The target was the UPF0102 protein ENI06_12515 from Spirochaetales.

Target sequence (possibly a single domain of the protein): MNRKGREGEAAAVKYLERNGYKVVERNFHCRRGEVDIIVRKNEELVFVEVKNWDALTIDSIEHSLNSLKKQRIIGTANYFIHCHPELKESRIRFDLIFIHGELSEIDHIENAFNGVN

Starting nanobody binder, numbered sequentially along the chain: QVQLQESGGGLVQAGESLRLSCAASGGNFNILNLGWFRQAPGKEREFVASINRYGNTLYAMDFVKGRFTISRDNSKNTLYLQMNSLKPEDTAVYYCAAAYLSRGLMNEEDYHYWGQGTQVTVSS

The predicted pose of the binder on its target:
Amino acid sequence: MNRKGREGEAAAVKYLERNGYKVVERNFHCRRGEVDIIVRKNEELVFVEVKNWDALTIDSIEHSLNSLKKQRIIGTANYFIHCHPELKESRIRFDLIFIHGELSEIDHIENAFNGVN
Amino acid sequence: QVQLQESGGGLVQAGESLRLSCAASGGNFNILNLGWFRQAPGKEREFVASINRYGNTLYAMDFVKGRFTISRDNSKNTLYLQMNSLKPEDTAVYYCAAAYLSRGLMNEEDYHYWGQGTQVTVSS
Repeated sequence: MNRKGREGEAAAVKYLERNGYKVVERNFHCRRGEVDIIVRKNEELVFVEVKNWDALTIDSIEHSLNSLKKQRIIGTANYFIHCHPELKESRIRFDLIFIHGELSEIDHIENAFNGVN
Repeated sequence: QVQLQESGGGLVQAGESLRLSCAASGGNFNILNLGWFRQAPGKEREFVASINRYGNTLYAMDFVKGRFTISRDNSKNTLYLQMNSLKPEDTAVYYCAAAYLSRGLMNEEDYHYWGQGTQVTVSS
């Protein structure tokens, strides 16, 4: 992850913490894929992808949204929960965060991967 | 790549209604913010209405005056503009537009994708 991607992720973490989320893991990788941020709030375990518009082109962001990322994100989440059996009863949510305006603006989209084919 | 295609334009008499449709393909329609703009001959393109990904709407302040309704159907990946009580001054090419970012949504610069437009002509 380049410098702009790390800055965007850090801004997203700050935003999530200010909104009552607790960070469980960052930059989780496995054979099935990767997830930028994993947080918890109110018995929900939330898998978050961060897109920094200041660091990426719209074509690059759209490409990452269109490739069958839903299946990889779900597979990664299932593997993470397998590794953390204390979390297996959590409700699972998949969110997207857009960072823009030189890290000053955050667009948090809850359940962003529901209905993605 | 998000692609947008308008339809439903045509020639109508003053006082009649039309419904414009904008079919979207590519990308994730559910997270898009959407808008309608129009451009009359010799005039600047102007904002008509927007609807964000959560269903919240904005309308142009003067000329809409409750006559137009923007709506979206996420199951059909389609944006609509219901135009009632049409007047000759509503004659224009109508464009649909889409954006991932939620900022503003009243200016052309807020939108990333544009359709080719559909002509609406209202005769007296």

All structures and outcomes described here were computed, and none was measured by experiment.

The first trial examined L101D, a variant predicted to associate with the target less readily than the starting design, the initial incumbent. In CDR3 of the binder, Leu101 had rested against Trp53, Phe98 and His100 of the target. With aspartate in its place, no reliable pose was obtained. A short, charged side chain is costly to bury among aromatic rings, which probably made it a poor substitute.

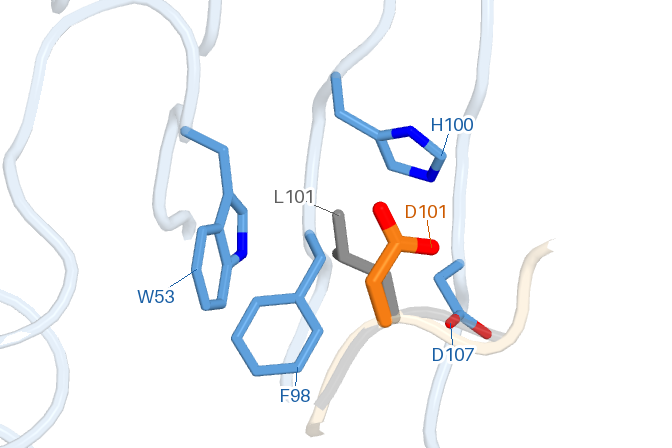
L101D overlaid on the earlier design's pose near target Trp53, Phe98, His100 and Asp107, with the old side chain in gray, the new one in orange and target residues in blue. In every panel, a dashed line is a polar contact in that particular model; the text goes by what most predictions agree on, which may be fewer bonds.

The Y100F variant's predicted binding underperformed that of the incumbent. Binder Tyr100, also in CDR3, had lain against the target's Trp53, Leu65 and Phe98, whereas the variant could not be placed with confidence. The mutation removed only a hydroxyl group, and because that group had no evident hydrogen bond in the starting complex, the contacts did not explain the loss.

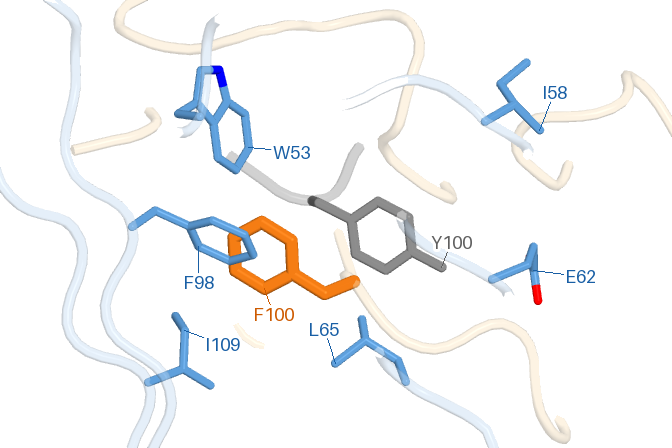
Y100F shown with target Trp53, Ile58, Glu62, Leu65, Phe98 and Ile109.

In silico, Y54W lowered affinity for the target. Tyr54, in the binder's CDR2, had formed a hydrogen bond to the backbone of target His108, and the tryptophan variant gave no dependable complex. The larger indole ring may have been difficult to accommodate so close to the target's main chain.

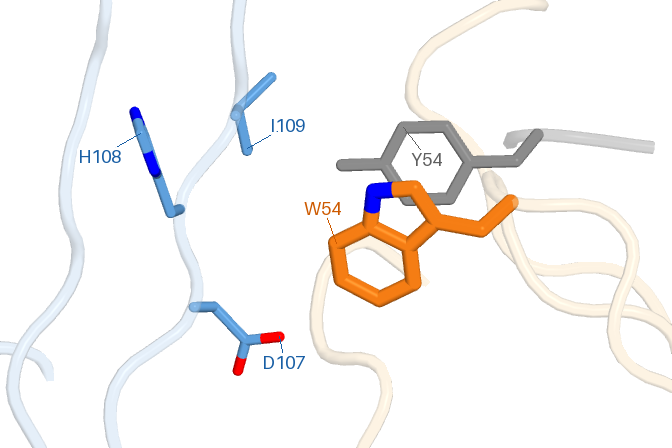
Y54W beside target Asp107, His108 and Ile109.

Carrying Y113L, the binder was expected to bind about as before, and the incumbent was retained. Tyr113 in CDR3 had contacted target Ile58 and Glu62, forming a hydrogen bond with the latter, while leucine only grazed Glu62. Binder Gln1 and Val2 also lost their backbone hydrogen bonds to Glu62, although binder Tyr100 came to rest against it. The contacts of Tyr113 thus appeared to be dispensable or readily offset.

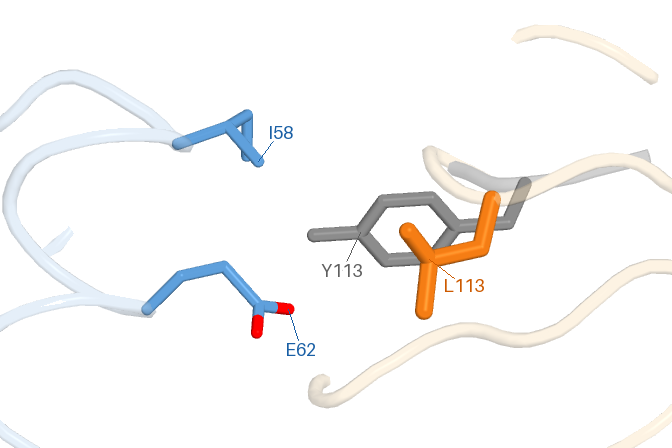
Y113L with target Ile58 and Glu62.

With L101V on the binder, predicted affinity decreased relative to the incumbent. The leucine's contacts with target Trp53, Phe98 and His100 gave way to an uncertain pose. Valine is nonpolar but shorter and branched next to the backbone, so the result suggested that this site required reach as well as hydrophobicity.

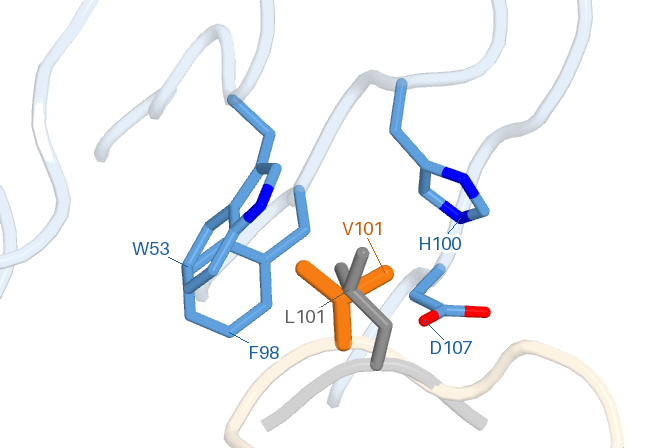
L101V overlaid on the earlier design's pose, with target Trp53, Phe98, His100 and Asp107.

The G27V/N28G/Y113L variant was predicted to associate about as readily as the incumbent, which it did not replace. In CDR1, Gly27 had only brushed target Glu62 and Asn66, whereas valine settled against Leu65. Replacing Asn28 with glycine removed a hydrogen bond to the backbone of target Ala112, and Leu113 again made little contact with Glu62. Elsewhere, binder Ile31 reached target Leu65 and binder Tyr100 reached Ile61, while Gln1 and Val2 lost their bonds to Glu62. Added nonpolar contact may have roughly balanced the lost hydrogen bonds.

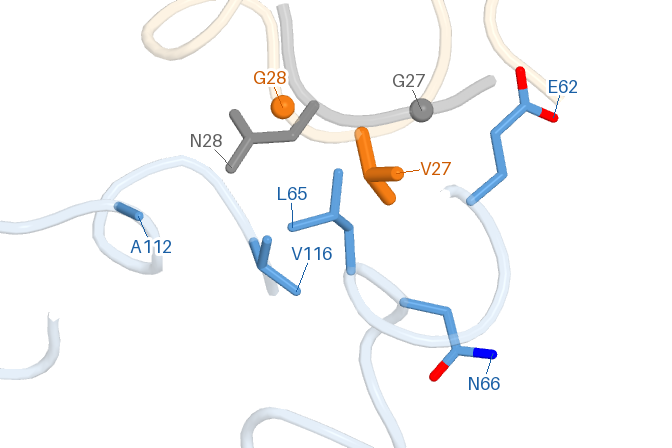
G27V/N28G with target Glu62, Leu65, Asn66, Ala112 and Val116.

The G27N variant outperformed the incumbent in modelled binding and became the new incumbent. Where glycine had scarcely met the target, Asn27 formed a hydrogen bond with target Ser67 and, through its backbone, with Lys70. The neighboring Asn28 exchanged its bond to the Ala112 backbone for one to Lys70. Binder Tyr100 now lay against target Glu62 and hydrogen-bonded to it, although Val2 lost its backbone bond to that residue. A small amide able to donate and accept hydrogen bonds seemed well matched to this polar, helical part of the target.

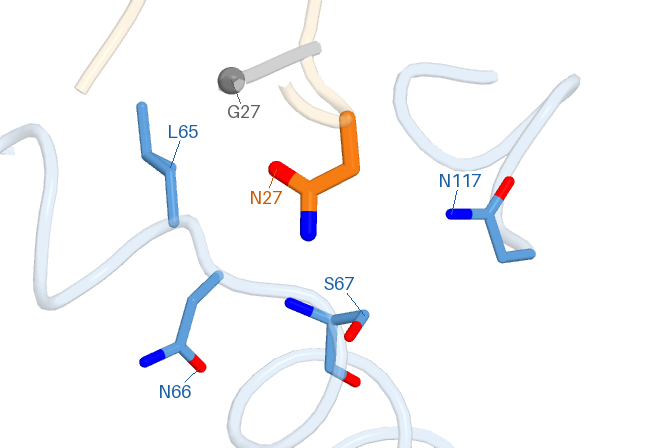
G27N, with the old binder overlaid on the new pose, near target Leu65, Asn66, Ser67 and Asn117.

In silico, Y54F/L101G/R103S sharply lowered affinity, and no credible pose remained. The binder gave up the hydroxyl of Tyr54, which had been bonded to the target's His108 backbone, and the entire side chain of Leu101, which had covered Trp53, Phe98 and His100. Arg103 in CDR3 had made only marginal contact with target His100 and Glu105 in this incumbent. The earlier substitutions at position 101 made glycine a plausible cause, but its effect was not isolated.

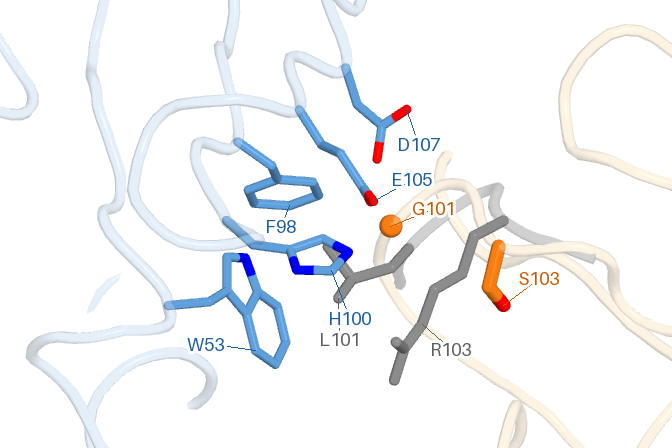
L101G/R103S overlaid on the earlier design's pose, with target Trp53, Phe98, His100, Glu105 and Asp107.

Carrying I31A/R53M/S102T, the binder was predicted to bind far less readily. Ile31 in CDR1 had contacted target Ile109 and Ala112, Arg53 in CDR2 had leaned on Ile109, and the backbone of Ser102 in CDR3 had hydrogen-bonded to Asp107. The variant could not be positioned reliably. Shrinking a nonpolar side chain, removing a charge and adding a branch could each have disturbed the fit along this strand of the target, and their contributions could not be separated.

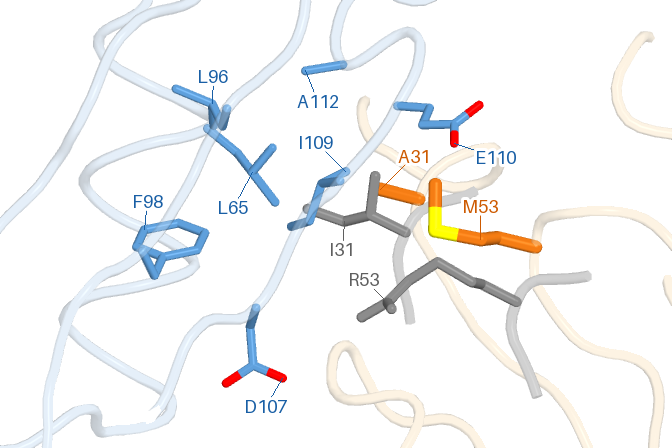
I31A/R53M with target Leu65, Leu96, Phe98, Asp107, Ile109, Glu110 and Ala112.

With Y113R on the binder, predicted affinity increased, and the mutation was carried forward alongside G27N. Tyr113 had rested on target Ile58 and hydrogen-bonded to Glu62. Arginine preserved the Ile58 contact and formed salt bridges with Asp59 and Glu62, while binder Asn28 gained a hydrogen bond to the backbone of target Leu65. Since leucine had earlier made little difference here, the gain probably came from a positive charge reaching the acidic face of the helix.

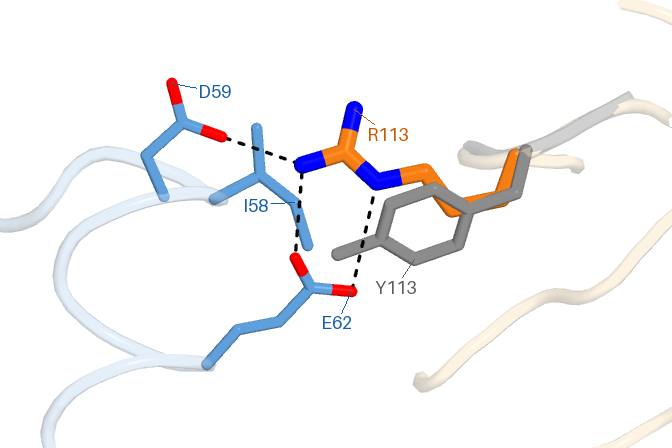
Y113R with target Ile58, Asp59 and Glu62.

The N28R variant was predicted to associate less readily than the incumbent. Asn28 had hydrogen-bonded to target Lys70 and the Leu65 backbone. Arginine bonded to the backbones of Leu65 and Leu68 and lay against the target's Leu65, Phe113 and Val116, but the Lys70 bond disappeared, as did those from binder Asn27 to Ser67 and Lys70. The new contacts apparently did not repay the disruption of this polar network, and placing a positive charge near Lys70 may have added to the cost.

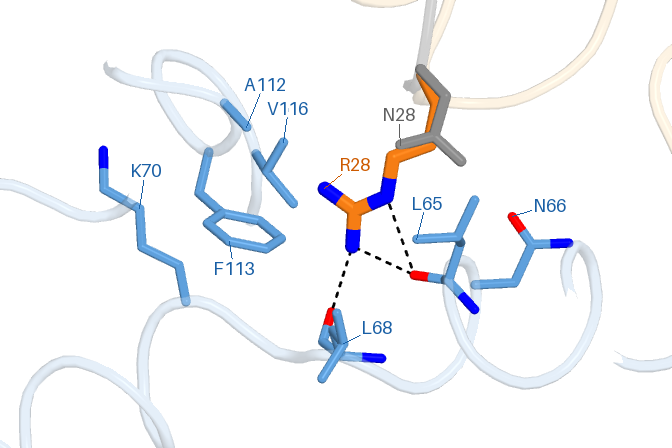
N28R with target Leu65, Asn66, Leu68, Lys70, Ala112, Phe113 and Val116.

The computed binding of N30L/S102D/R113L fell short of the incumbent's, and the binder shifted on the target. In CDR1, Asn30 had bonded to the backbone of target Ala112, whereas leucine found no stable partner. Ser102 had bonded to Asp107, but Asp102 only skimmed target Gly115, Val116 and Asn117. Leu113 lacked the arginine's contacts with Ile58, Asp59 and Glu62 and instead lay loosely near Asp107, and binder Asn28 lost its bond to Leu65. Repulsion between binder Asp102 and target Asp107, together with the lost salt bridges, may have promoted the shift.

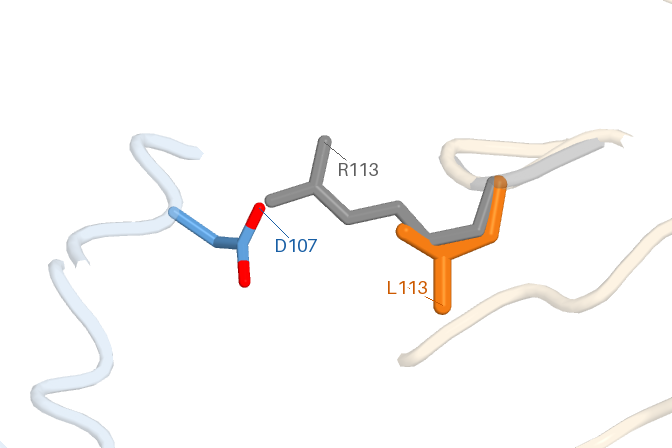
R113L, with the old binder overlaid on the new pose, near target Asp107.

In silico, L101Y reduced affinity for the target. Tyrosine kept the leucine's contacts with target Trp53 and His100 but not with Phe98, and binder His112 lost contact with Trp53. The site could evidently house a ring in the model, although the hydroxyl may have been poorly accommodated or the added bulk may have disturbed neighboring packing.

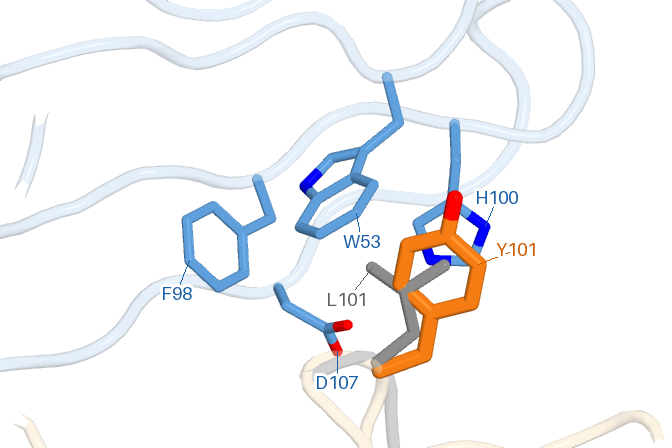
L101Y with target Trp53, Phe98, His100 and Asp107.

Carrying Y100F/L101G/R113Q, the binder was expected to bind much less readily, and its placement became unreliable. In the incumbent, Tyr100 had contacted target Trp53, Ile58, Glu62 and Phe98 and hydrogen-bonded to Glu62. Leu101 had covered the aromatic patch, and Arg113 had paired with Asp59 and Glu62. Removing the hydroxyl, the leucine side chain and the positive charge together probably weakened both the nonpolar and polar anchoring of CDR3.

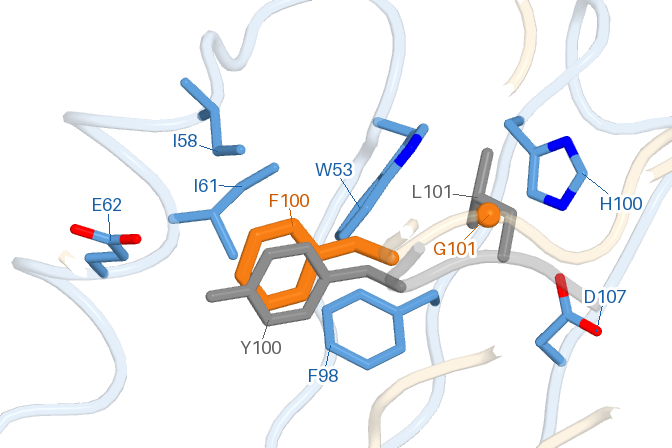
Y100F/L101G with target Trp53, Ile58, Ile61, Glu62, Phe98, His100 and Asp107.

With Y54N/Y100V/R103H on the binder, modelled affinity decreased relative to the incumbent. Asn54 made no lasting contact in place of the bond to the target's His108 backbone, and His103 lost the salt bridge that Arg103 had formed with Glu105 in this incumbent. Val100 contacted target Leu56, Ile58, Ile61 and Phe98 but lacked the tyrosine's interactions with Trp53 and Glu62. Binder Gln1 and Val2 gained contacts around target Ile58 and Asp59, while the binder's Asn27, Ile31 and Leu101 parted from Ser67, Ala112 and Trp53, respectively. The smaller side chain at position 100 may have let the interface settle less favorably, though it was not tested alone.

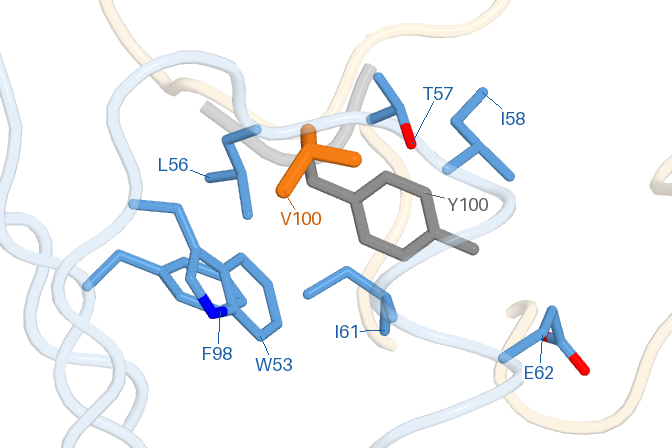
Y100V with target Trp53, Leu56, Thr57, Ile58, Ile61, Glu62 and Phe98.

The Y54N/L101F/D110R variant was predicted to associate more readily than the incumbent, and all three mutations were carried forward. Asn54 again had no stable partner, showing that the bond to the target's His108 backbone was not indispensable. Phe101 contacted target Trp53 and His100, while binder Ile31 reached Phe98, which position 101 no longer touched. In CDR3, Asp110 had made no consistent contact, whereas Arg110 formed a salt bridge with target Glu105. Binder Arg53 also gained a salt bridge with Asp107. Charge reversal near these acidic residues and a ring without tyrosine's hydroxyl were both plausible benefits, but no mutation could be credited individually.

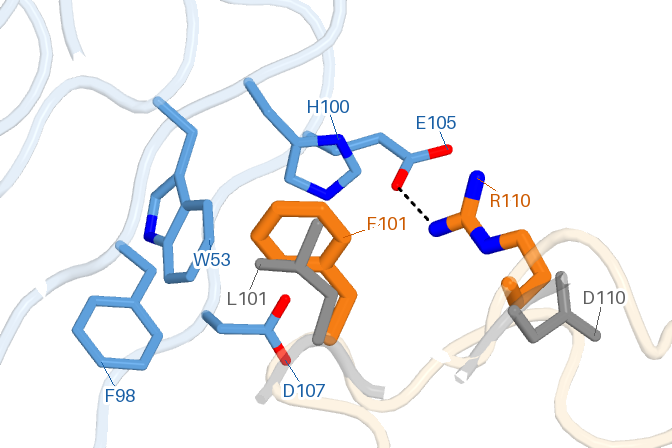
L101F/D110R with target Trp53, Phe98, His100, Glu105 and Asp107.

The predicted binding of Y100P fell far below that of the incumbent, with no trustworthy pose. Proline could supply neither the tyrosine's broad contact with target Trp53, Ile58, Glu62 and Phe98 nor its hydrogen bond to Glu62. Its constrained backbone may also have distorted CDR3.

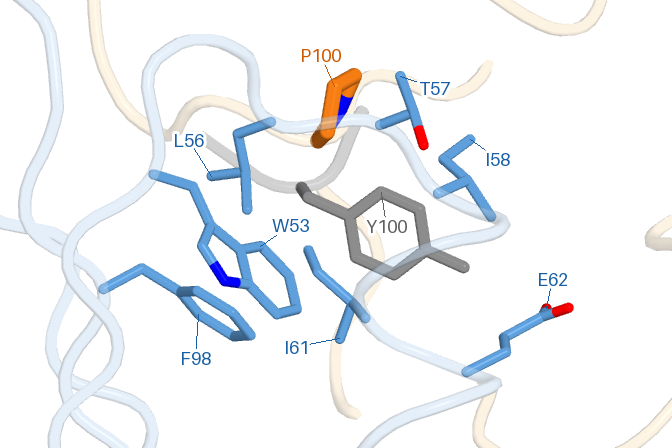
Y100P with target Trp53, Leu56, Thr57, Ile58, Ile61, Glu62 and Phe98.

In silico, R103Y/R110Y/R113E greatly lowered affinity, and the complex could not be modelled with confidence. Arg103 had been only loosely associated with target Ser104, Glu105 and Ile106, but Arg110 had paired with Glu105, and Arg113 with Asp59 and Glu62. The mutations removed these positive charges and introduced a negative one at the position facing the acidic helix. Lost charge complementarity was the likely explanation, although the mutations were not separated.

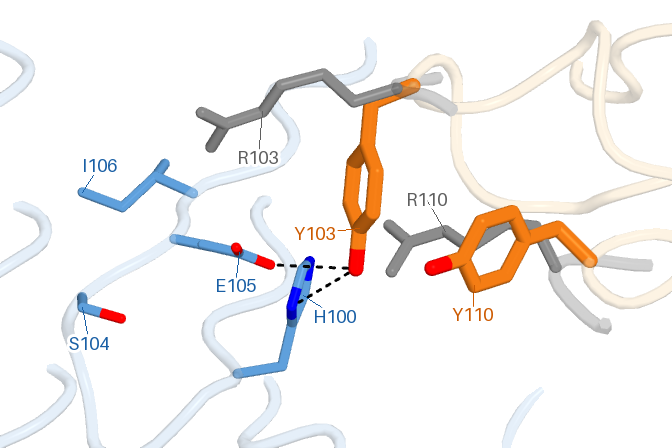
R103Y/R110Y with target His100, Ser104, Glu105 and Ile106.

The best design overall carried G27N/Y54N/L101F/D110R/Y113R. It was predicted to bind far better than the starting nanobody, and its interface was modelled with moderate confidence.

Final sequence: QVQLQESGGGLVQAGESLRLSCAASGNNFNILNLGWFRQAPGKEREFVASINRNGNTLYAMDFVKGRFTISRDNSKNTLYLQMNSLKPEDTAVYYCAAAYFSRGLMNEERYHRWGQGTQVTVSS

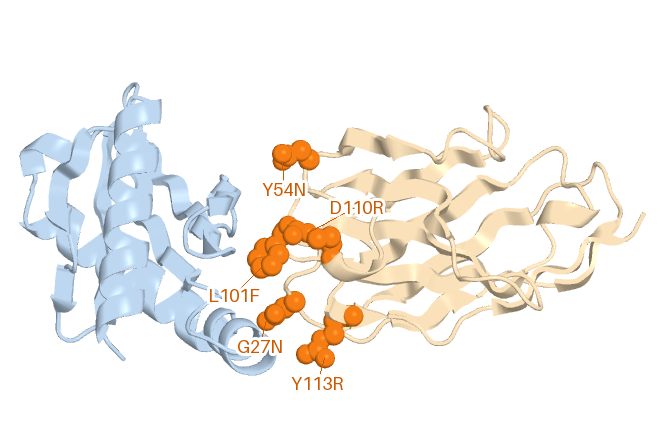
The whole final complex, with the target in pale blue, the binder in pale orange and side chains that differ from the start as orange spheres.

Taken together, the predictions favored a binder that covered the target's aromatic patch and met the nearby acidic residues with positive charge. At binder position 100, they favored tyrosine, lying against target Trp53, Ile58 and Phe98 and hydrogen-bonding to Glu62. Position 101 called for a sizeable nonpolar side chain against Trp53 and His100, either leucine or, in the combination tested, phenylalanine. Arginine was favored at position 113, facing target Asp59 and Glu62, and, on less direct evidence, at positions 110 and 53, facing Glu105 and Asp107. In CDR1, the preferred arrangement had asparagines at positions 27 and 28 bonding to target Ser67 and Lys70. The best design also retained Asn30 at the target's Ala112 backbone, Ile31 against Phe98, Ile109 and Ala112, Ser102 at Asp107, and His112 against Ile58, none of which was varied alone.

The predictions disfavored phenylalanine or proline at binder position 100, aspartate, valine or tyrosine at 101, tryptophan at 54 and arginine at 28. Combinations that removed the side chain at 101, stripped the CDR3 arginines or introduced acidic residues opposite the target's carboxylates were also predicted to weaken binding.